Interviewer: What surface does the binder cover on this target, the polyhydroxyalkanoic acid system protein from Pacificimonas?

Designer: A broad, mostly hydrophobic face made of strands and flanking helices, rich in leucine and methionine, with charged residues at its edges. A three-helix minibinder of 79 residues lies across it, mainly using its first and third helices. All structures and changes in binding here are computed, with none measured in the lab.

Interviewer: The target sequence is: MEKTFQQDVPHKLGKAEAKRRMEDGLPKLLSMLPGGRADHRWEGDAMLMDYAALGQSASARMEVLEDRVLVTITLGGMLAAMGDKIAGMLGRGTRDMLEDKRRPR

The starting binder is: SWEEAFDLLIKIAESIAEKSGGQSERFREAVEEFKRVAKELKEMVKRGGEISESDLDRLASALLNIIVAYLQDILEKEN

Each round mutates the incumbent, the best design so far. What happens with binder Ile16 to Glu and Ser52 to Gly?

Designer: The modelled interaction gets weaker. Ile16, in the first helix, rests against target Met32 and Leu33, while glutamate reaches only Met32. Binder Ser15 and Phe27 also lose their contacts. Loop position 52 has no steady contact either way, so the likelier cause is a charge placed against a nonpolar patch.

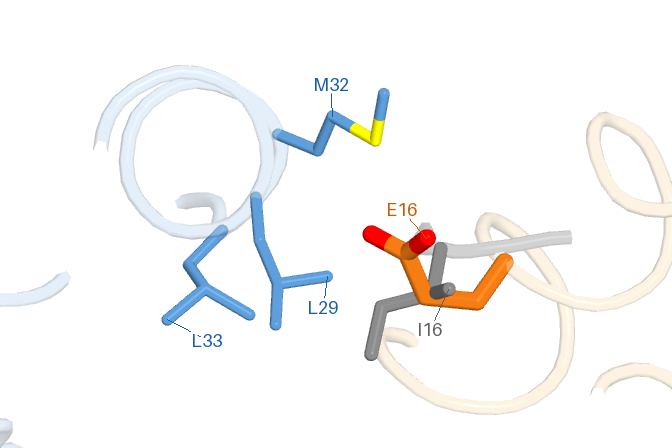
Binder Ile16 to Glu near target Leu29, Met32 and Leu33, with the old side chain gray, the new one orange and target residues blue. Throughout, dashed lines are the polar contacts of just the one model drawn; the text follows the consensus of the predictions, so the two can differ.

Interviewer: And Ala60 to Asp with Gln72 to Val, both in the third helix?

Designer: The predicted interaction is about the same, so the starting design stays. Asp60 keeps alanine's contact with target Phe5 and adds target Leu75. Position 72 only grazes target Val9 with either side chain.

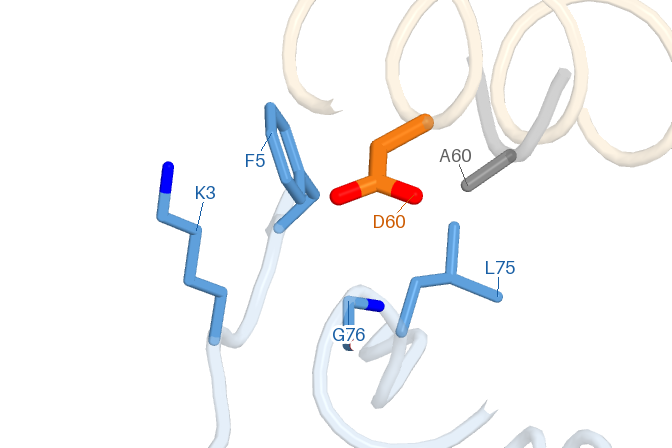
Binder Ala60 to Asp beside target Lys3, Phe5 and Leu75.

Interviewer: What about Leu56 to Gln and Leu71 to Lys?

Designer: The modelled interaction becomes far weaker, and the binder can no longer be placed with confidence. In the incumbent, Leu56 meets target Met82, and Leu71 sits among target Val9, Met22, Leu26 and Met62. Burying a lysine in that oily pocket is probably costly, though both mutations remove a hydrophobic contact.

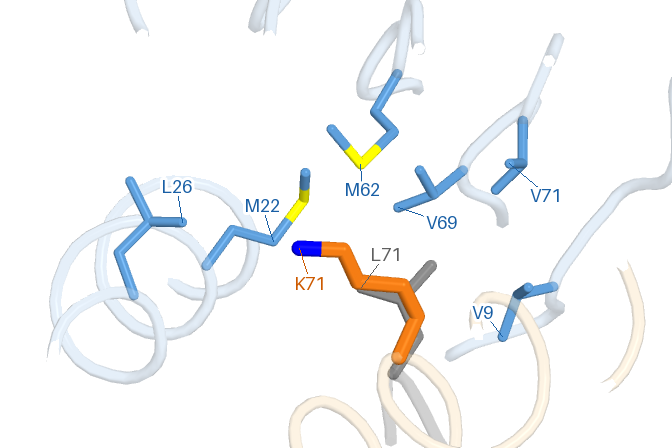
Binder Leu71 to Lys among target Val9, Met22, Leu26 and Met62.

Interviewer: How do Ala60 to Tyr and Leu75 to Glu fare?

Designer: They weaken the modelled interaction. Tyr60 touches target Phe5 and Leu75, as the tolerated aspartate does. The binder's own Leu75 lies against target His11, Leu13 and Ala18; glutamate loses Ala18 and gains a hydrogen bond to the backbone of target Lys12. That bond may be poor compensation for leucine's nonpolar fit.

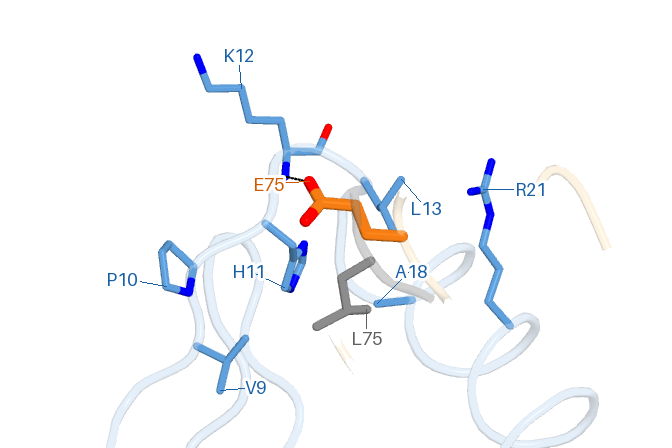
Binder Leu75 to Glu near target His11, Lys12, Leu13, Ala18 and Arg21.

Interviewer: What comes of Ala60 to Gly and Lys77 to Ser?

Designer: The modelled interaction gets stronger, and this design becomes the incumbent. Gly60 only brushes target Phe5, where alanine makes fuller contact. Position 77, in the loop after the third helix, keeps its backbone hydrogen bond to target Arg21. These contacts do not explain the gain, and neither mutation can be credited alone.

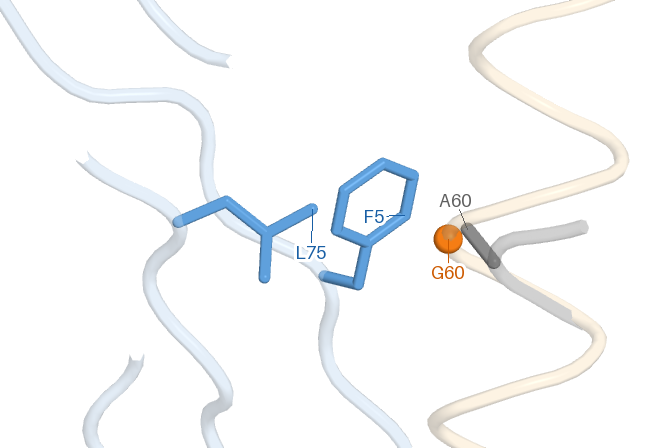
Binder Ala60 to Gly beside target Phe5 and Leu75.

Interviewer: With those carried forward, what about Ile67 to Val and Tyr70 to Phe?

Designer: Little changes in predicted strength, so neither is kept. The smaller Val67 still reaches target Ile73. Phe70 loses tyrosine's hydrogen bond to the backbone of target Gly25, but its ring stays against Gly25, Leu26 and Leu29 and adds Lys28. The hydroxyl looks dispensable.

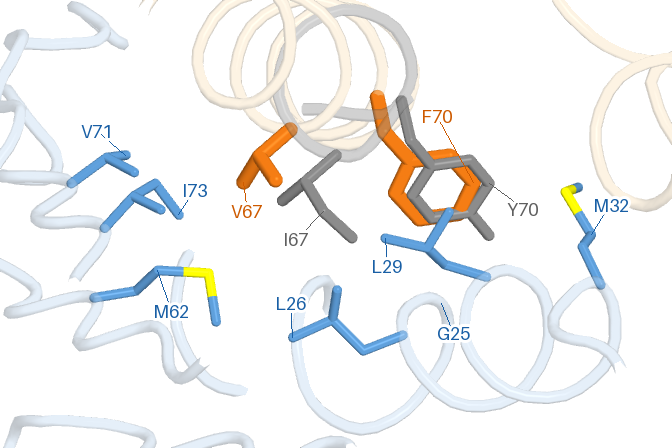
Binder Tyr70 to Phe and Ile67 to Val near target Gly25, Leu26, Leu29 and Ile73.

Interviewer: And Ile51 to Glu with Ile74 to Val?

Designer: The modelled interaction holds level, and the incumbent stands. Loop position 51 contacts target Ile86 with either residue. Val74 gives up target Met22 and a backbone hydrogen bond to Arg21, leaning on Arg21 and Gly25 instead, perhaps an even trade.

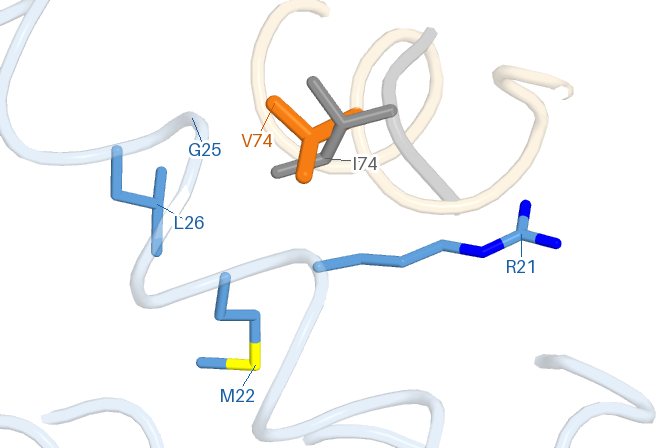
Binder Ile74 to Val near target Arg21, Met22, Gly25 and Leu26.

Interviewer: What do Gly60 to Ile and Gln72 to Leu do?

Designer: They leave the predicted interaction much as it is and are not retained. Ile60 reaches target Phe5 and Leu75, and Leu72 settles against target Val9, where the old residues hardly make contact. Meanwhile binder Leu71 loses target Met22. Position 60 evidently need not be tiny, and extra contact there guarantees nothing.

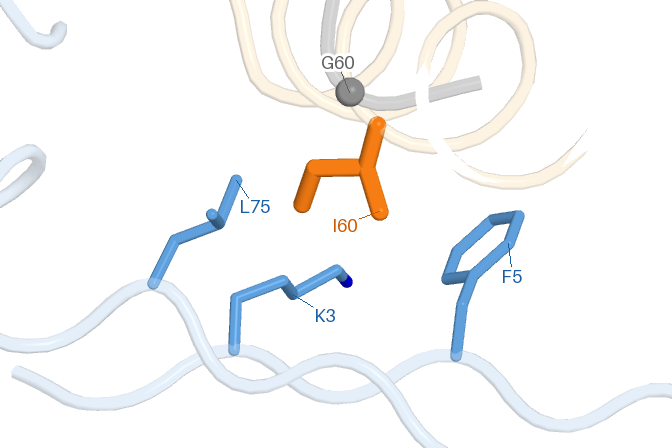
Binder Gly60 to Ile beside target Lys3, Phe5 and Leu75.

Interviewer: How about Ile12 to Thr and Phe27 to Arg?

Designer: There is no clear shift in the modelled interaction, so the incumbent stays. Thr12 keeps target Pro34 but loses Tyr51, and Arg27, in the second helix, loses phenylalanine's contact with target Leu29. Binder Tyr70 also loosens. New contacts, including binder Ile16 with target Leu29 and binder Val45 with target Lys85, may compensate.

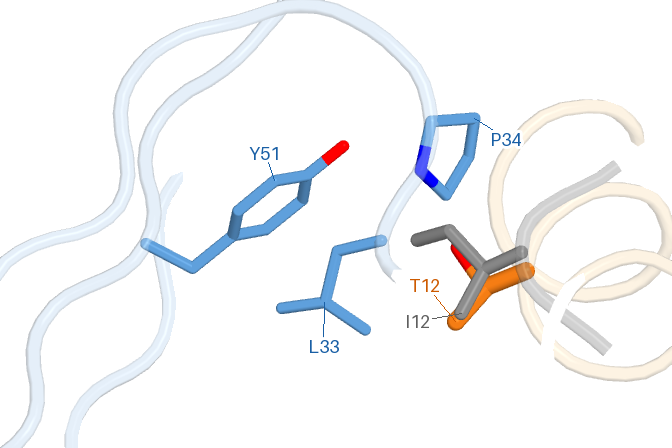
Binder Ile12 to Thr near target Leu33, Pro34 and Tyr51.

Interviewer: What happens with Ser1 to Phe and Asp57 to Ile?

Designer: The modelled interaction gets much weaker. Asp57, in the third helix, forms a salt bridge with target Lys3; isoleucine cannot, and rests on target Phe5 instead. Phe1 skims target Gln56 and Lys85, where serine has no steady contact. The lost charge pair is the likelier cause, though it is not isolated.

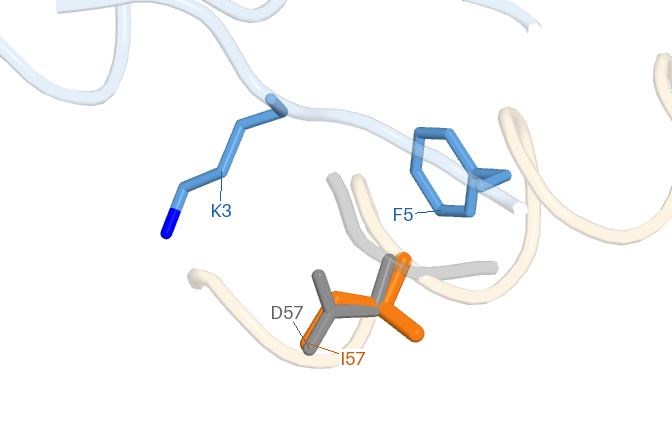
Binder Asp57 to Ile beside target Lys3 and Phe5.

Interviewer: And Lys19 to Arg with Leu64 to Lys?

Designer: Predicted strength is essentially unchanged, and neither carries forward. Arg19 keeps target Met32 and adds a hydrogen bond to the backbone of Ser31. Lys64 loses target Gln6 and Val71 but retains Phe5, Gln7 and Ile73, and hydrogen bonds to Gln7. Its long carbon chain plausibly stands in for leucine while its tip finds a polar partner.

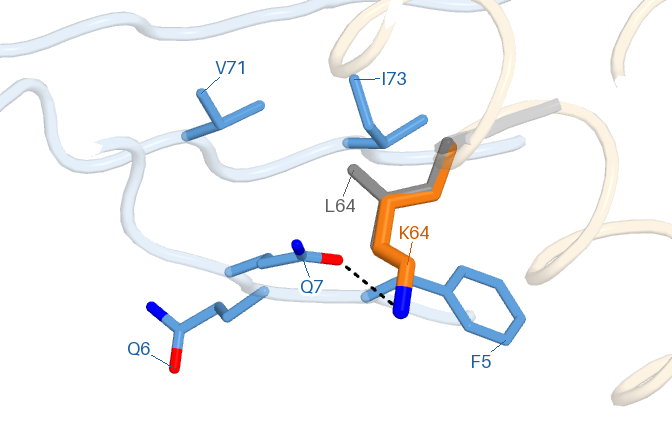
Binder Leu64 to Lys near target Phe5, Gln6, Gln7, Val71 and Ile73.

Interviewer: What about Trp2 to Tyr together with Tyr70 to Phe?

Designer: The modelled interaction is neither stronger nor weaker, leaving the incumbent in place. Trp2 lies on target Met82; tyrosine also reaches Ala81 and Lys85 and hydrogen bonds to the backbones of Ala81 and Met82. Phe70 again loses the bond to target Gly25 while keeping the ring contacts, further suggesting that the hydroxyl is optional.

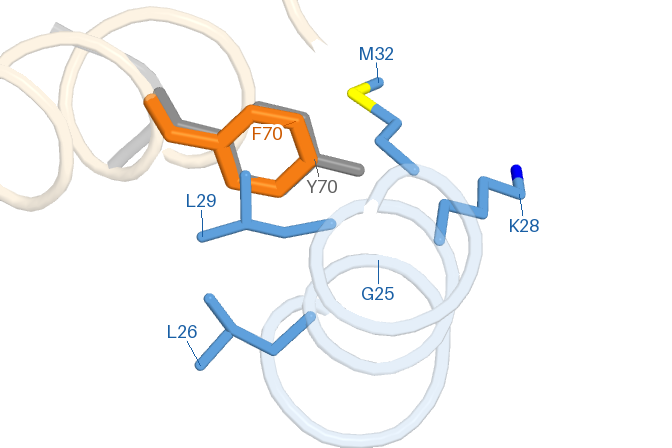
Binder Tyr70 to Phe near target Gly25, Leu26, Lys28 and Leu29.

Interviewer: How do Ser1 to Glu and Ser15 to Met fare?

Designer: The predicted interaction weakens. Position 1 has no steady contact before or after. Ser15, in the first helix, hydrogen bonds to the backbone of target Met32, whereas methionine lacks the hydroxyl and touches target Pro34 instead. A small hydrogen bond donor seems better suited to this stretch of backbone.

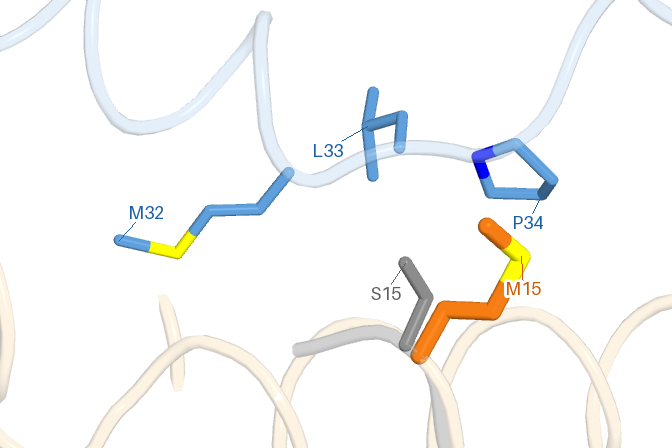
Binder Ser15 to Met beside target Met32, Leu33 and Pro34.

Interviewer: And Leu9 to Ile with Leu75 to Ala?

Designer: That pair gives a weaker modelled interaction. Ile9 picks up target Met78, which the incumbent's leucine does not steadily reach. But Ala75 keeps only target His11, losing Leu13 and Ala18, and binder Tyr70 and Leu71 both lose target Leu26. Together with the glutamate round, this suggests position 75 needs nonpolar bulk.

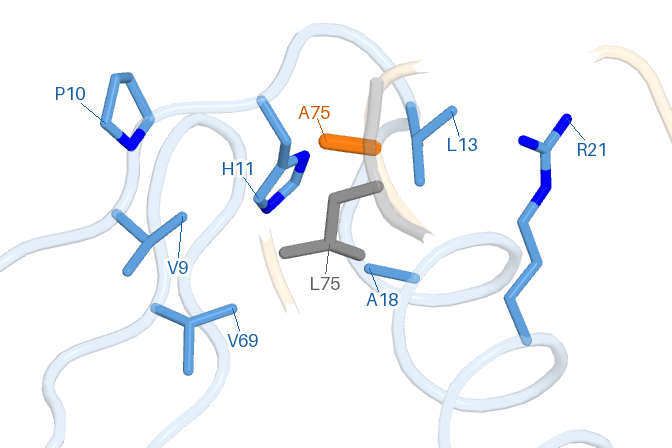
Binder Leu75 to Ala near target His11, Leu13 and Ala18.

Interviewer: What comes of Ser1 to Met and Ile74 to Tyr?

Designer: In the model, the interaction gets weaker. Met1, like serine, finds no steady partner. Tyr74 keeps the backbone hydrogen bond to target Arg21 but trades Met22 for Gly25. The tolerated valine also loses Met22, so the ring's bulk is a more plausible problem. Still, every round that replaces Ser1 fares worse, so an effect there cannot be excluded.

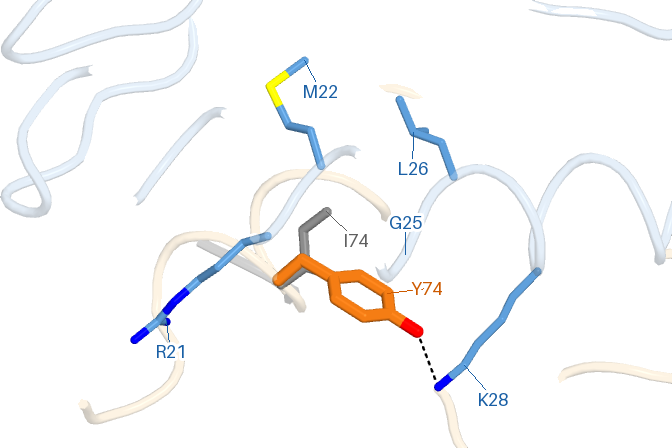
Binder Ile74 to Tyr near target Arg21, Met22 and Gly25.

Interviewer: What do Glu53 to Ile and Leu59 to Phe do?

Designer: The modelled interaction stays about level, and both are set aside. Glu53, early in the third helix, lightly touches target Lys3, Ile86 and Leu90, while isoleucine has no steady contact. Phe59 exchanges a glancing contact with target Leu79 for a fuller one with target Leu75. Neither old side chain appears to contribute much.

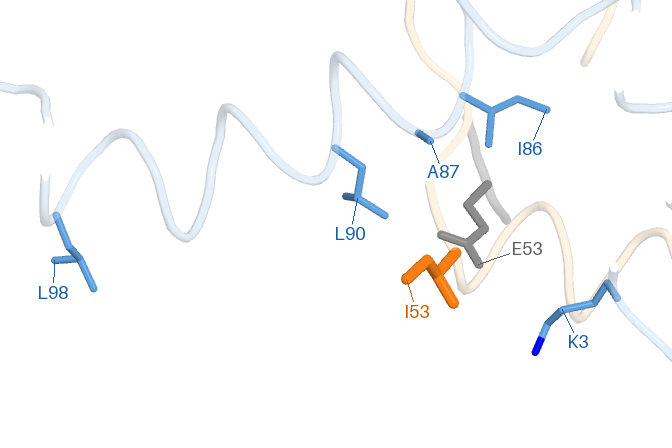
Binder Glu53 to Ile near target Lys3, Ile86 and Leu90.

Interviewer: How about Ser15 to Gly and Val68 to Lys?

Designer: The result is a weaker predicted interaction. Gly15 loses the hydrogen bond to target Met32, as methionine does, and glycine can also loosen a helix. Lys68 keeps valine's contacts with target Gln7 and Val9 but brings a charge near binder Leu71, which loses target Met22. Either mutation could be responsible.

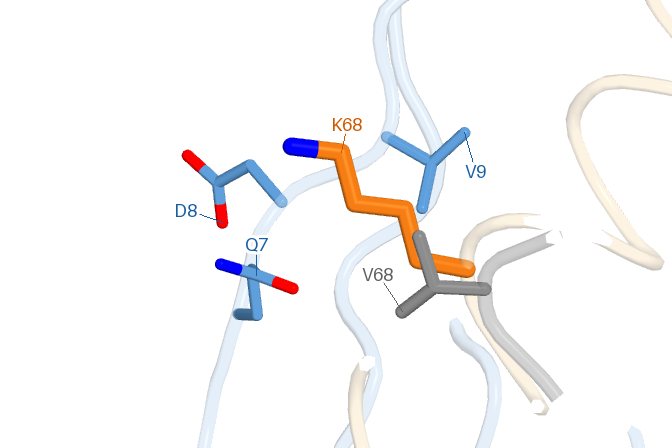
Binder Val68 to Lys beside target Gln7, Asp8 and Val9.

Interviewer: And Glu53 to Asp with Ser61 to Asn?

Designer: The modelled interaction grows stronger, making this the new incumbent. Asp53 forms a salt bridge with target Lys3, which glutamate only grazes, while position 61 just brushes target Phe5 either way. Elsewhere, binder Ala5 gains target Met82, binder Gln23 gains target Met32, and binder Lys19 bonds to the backbone of target Ser31. The shorter acid may position its charge better, though Asn61 could contribute.

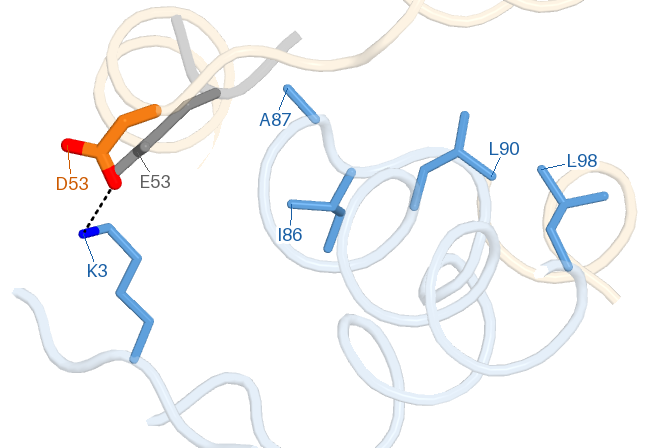
Binder Glu53 to Asp near target Lys3, Ile86 and Leu90.

Interviewer: Which design is best overall?

Designer: The one carrying Glu53 to Asp, Ala60 to Gly, Ser61 to Asn and Lys77 to Ser. Its modelled interaction is far stronger than the starting binder's, and its interface is predicted with confidence. Its sequence is: SWEEAFDLLIKIAESIAEKSGGQSERFREAVEEFKRVAKELKEMVKRGGEISDSDLDRLGNALLNIIVAYLQDILESEN

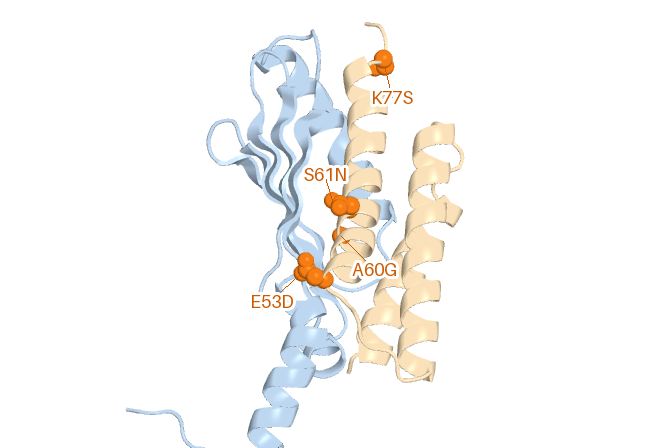
The whole final complex, with the target pale blue, the binder pale orange and side chains that differ from the start as orange spheres.

Interviewer: So what does this target want from a binder?

Designer: The predictions favor a largely hydrophobic face on the third helix. Binder Leu71 fills the pocket of target Val9, Met22, Leu26 and Met62, and binder Leu75 covers target His11, Leu13 and Ala18. Position 70 takes tyrosine or phenylalanine, and position 74 a compact branched residue. Leu64, Ile67 and Val68 lie along the target's strands, with lysine tolerated at 64 and valine at 67.

They also favor well-placed polar groups. Binder Asp53 and Asp57 both pair with target Lys3, and binder Ser15 bonds to the backbone of target Met32, with nonpolar Ile16 alongside. In the final design, binder Ser77 holds target Arg21 through both backbone and side chain. Position 60 accepts varied residues.

Interviewer: And what should a design avoid?

Designer: The predictions disfavor charges at binder positions 16, 71 and 75, and possibly 68, as well as shrinking Leu75, putting a large ring at 74, or removing the Ser15 hydroxyl or the Asp57 charge. Because the mutations come in pairs, each of these preferences is an inference.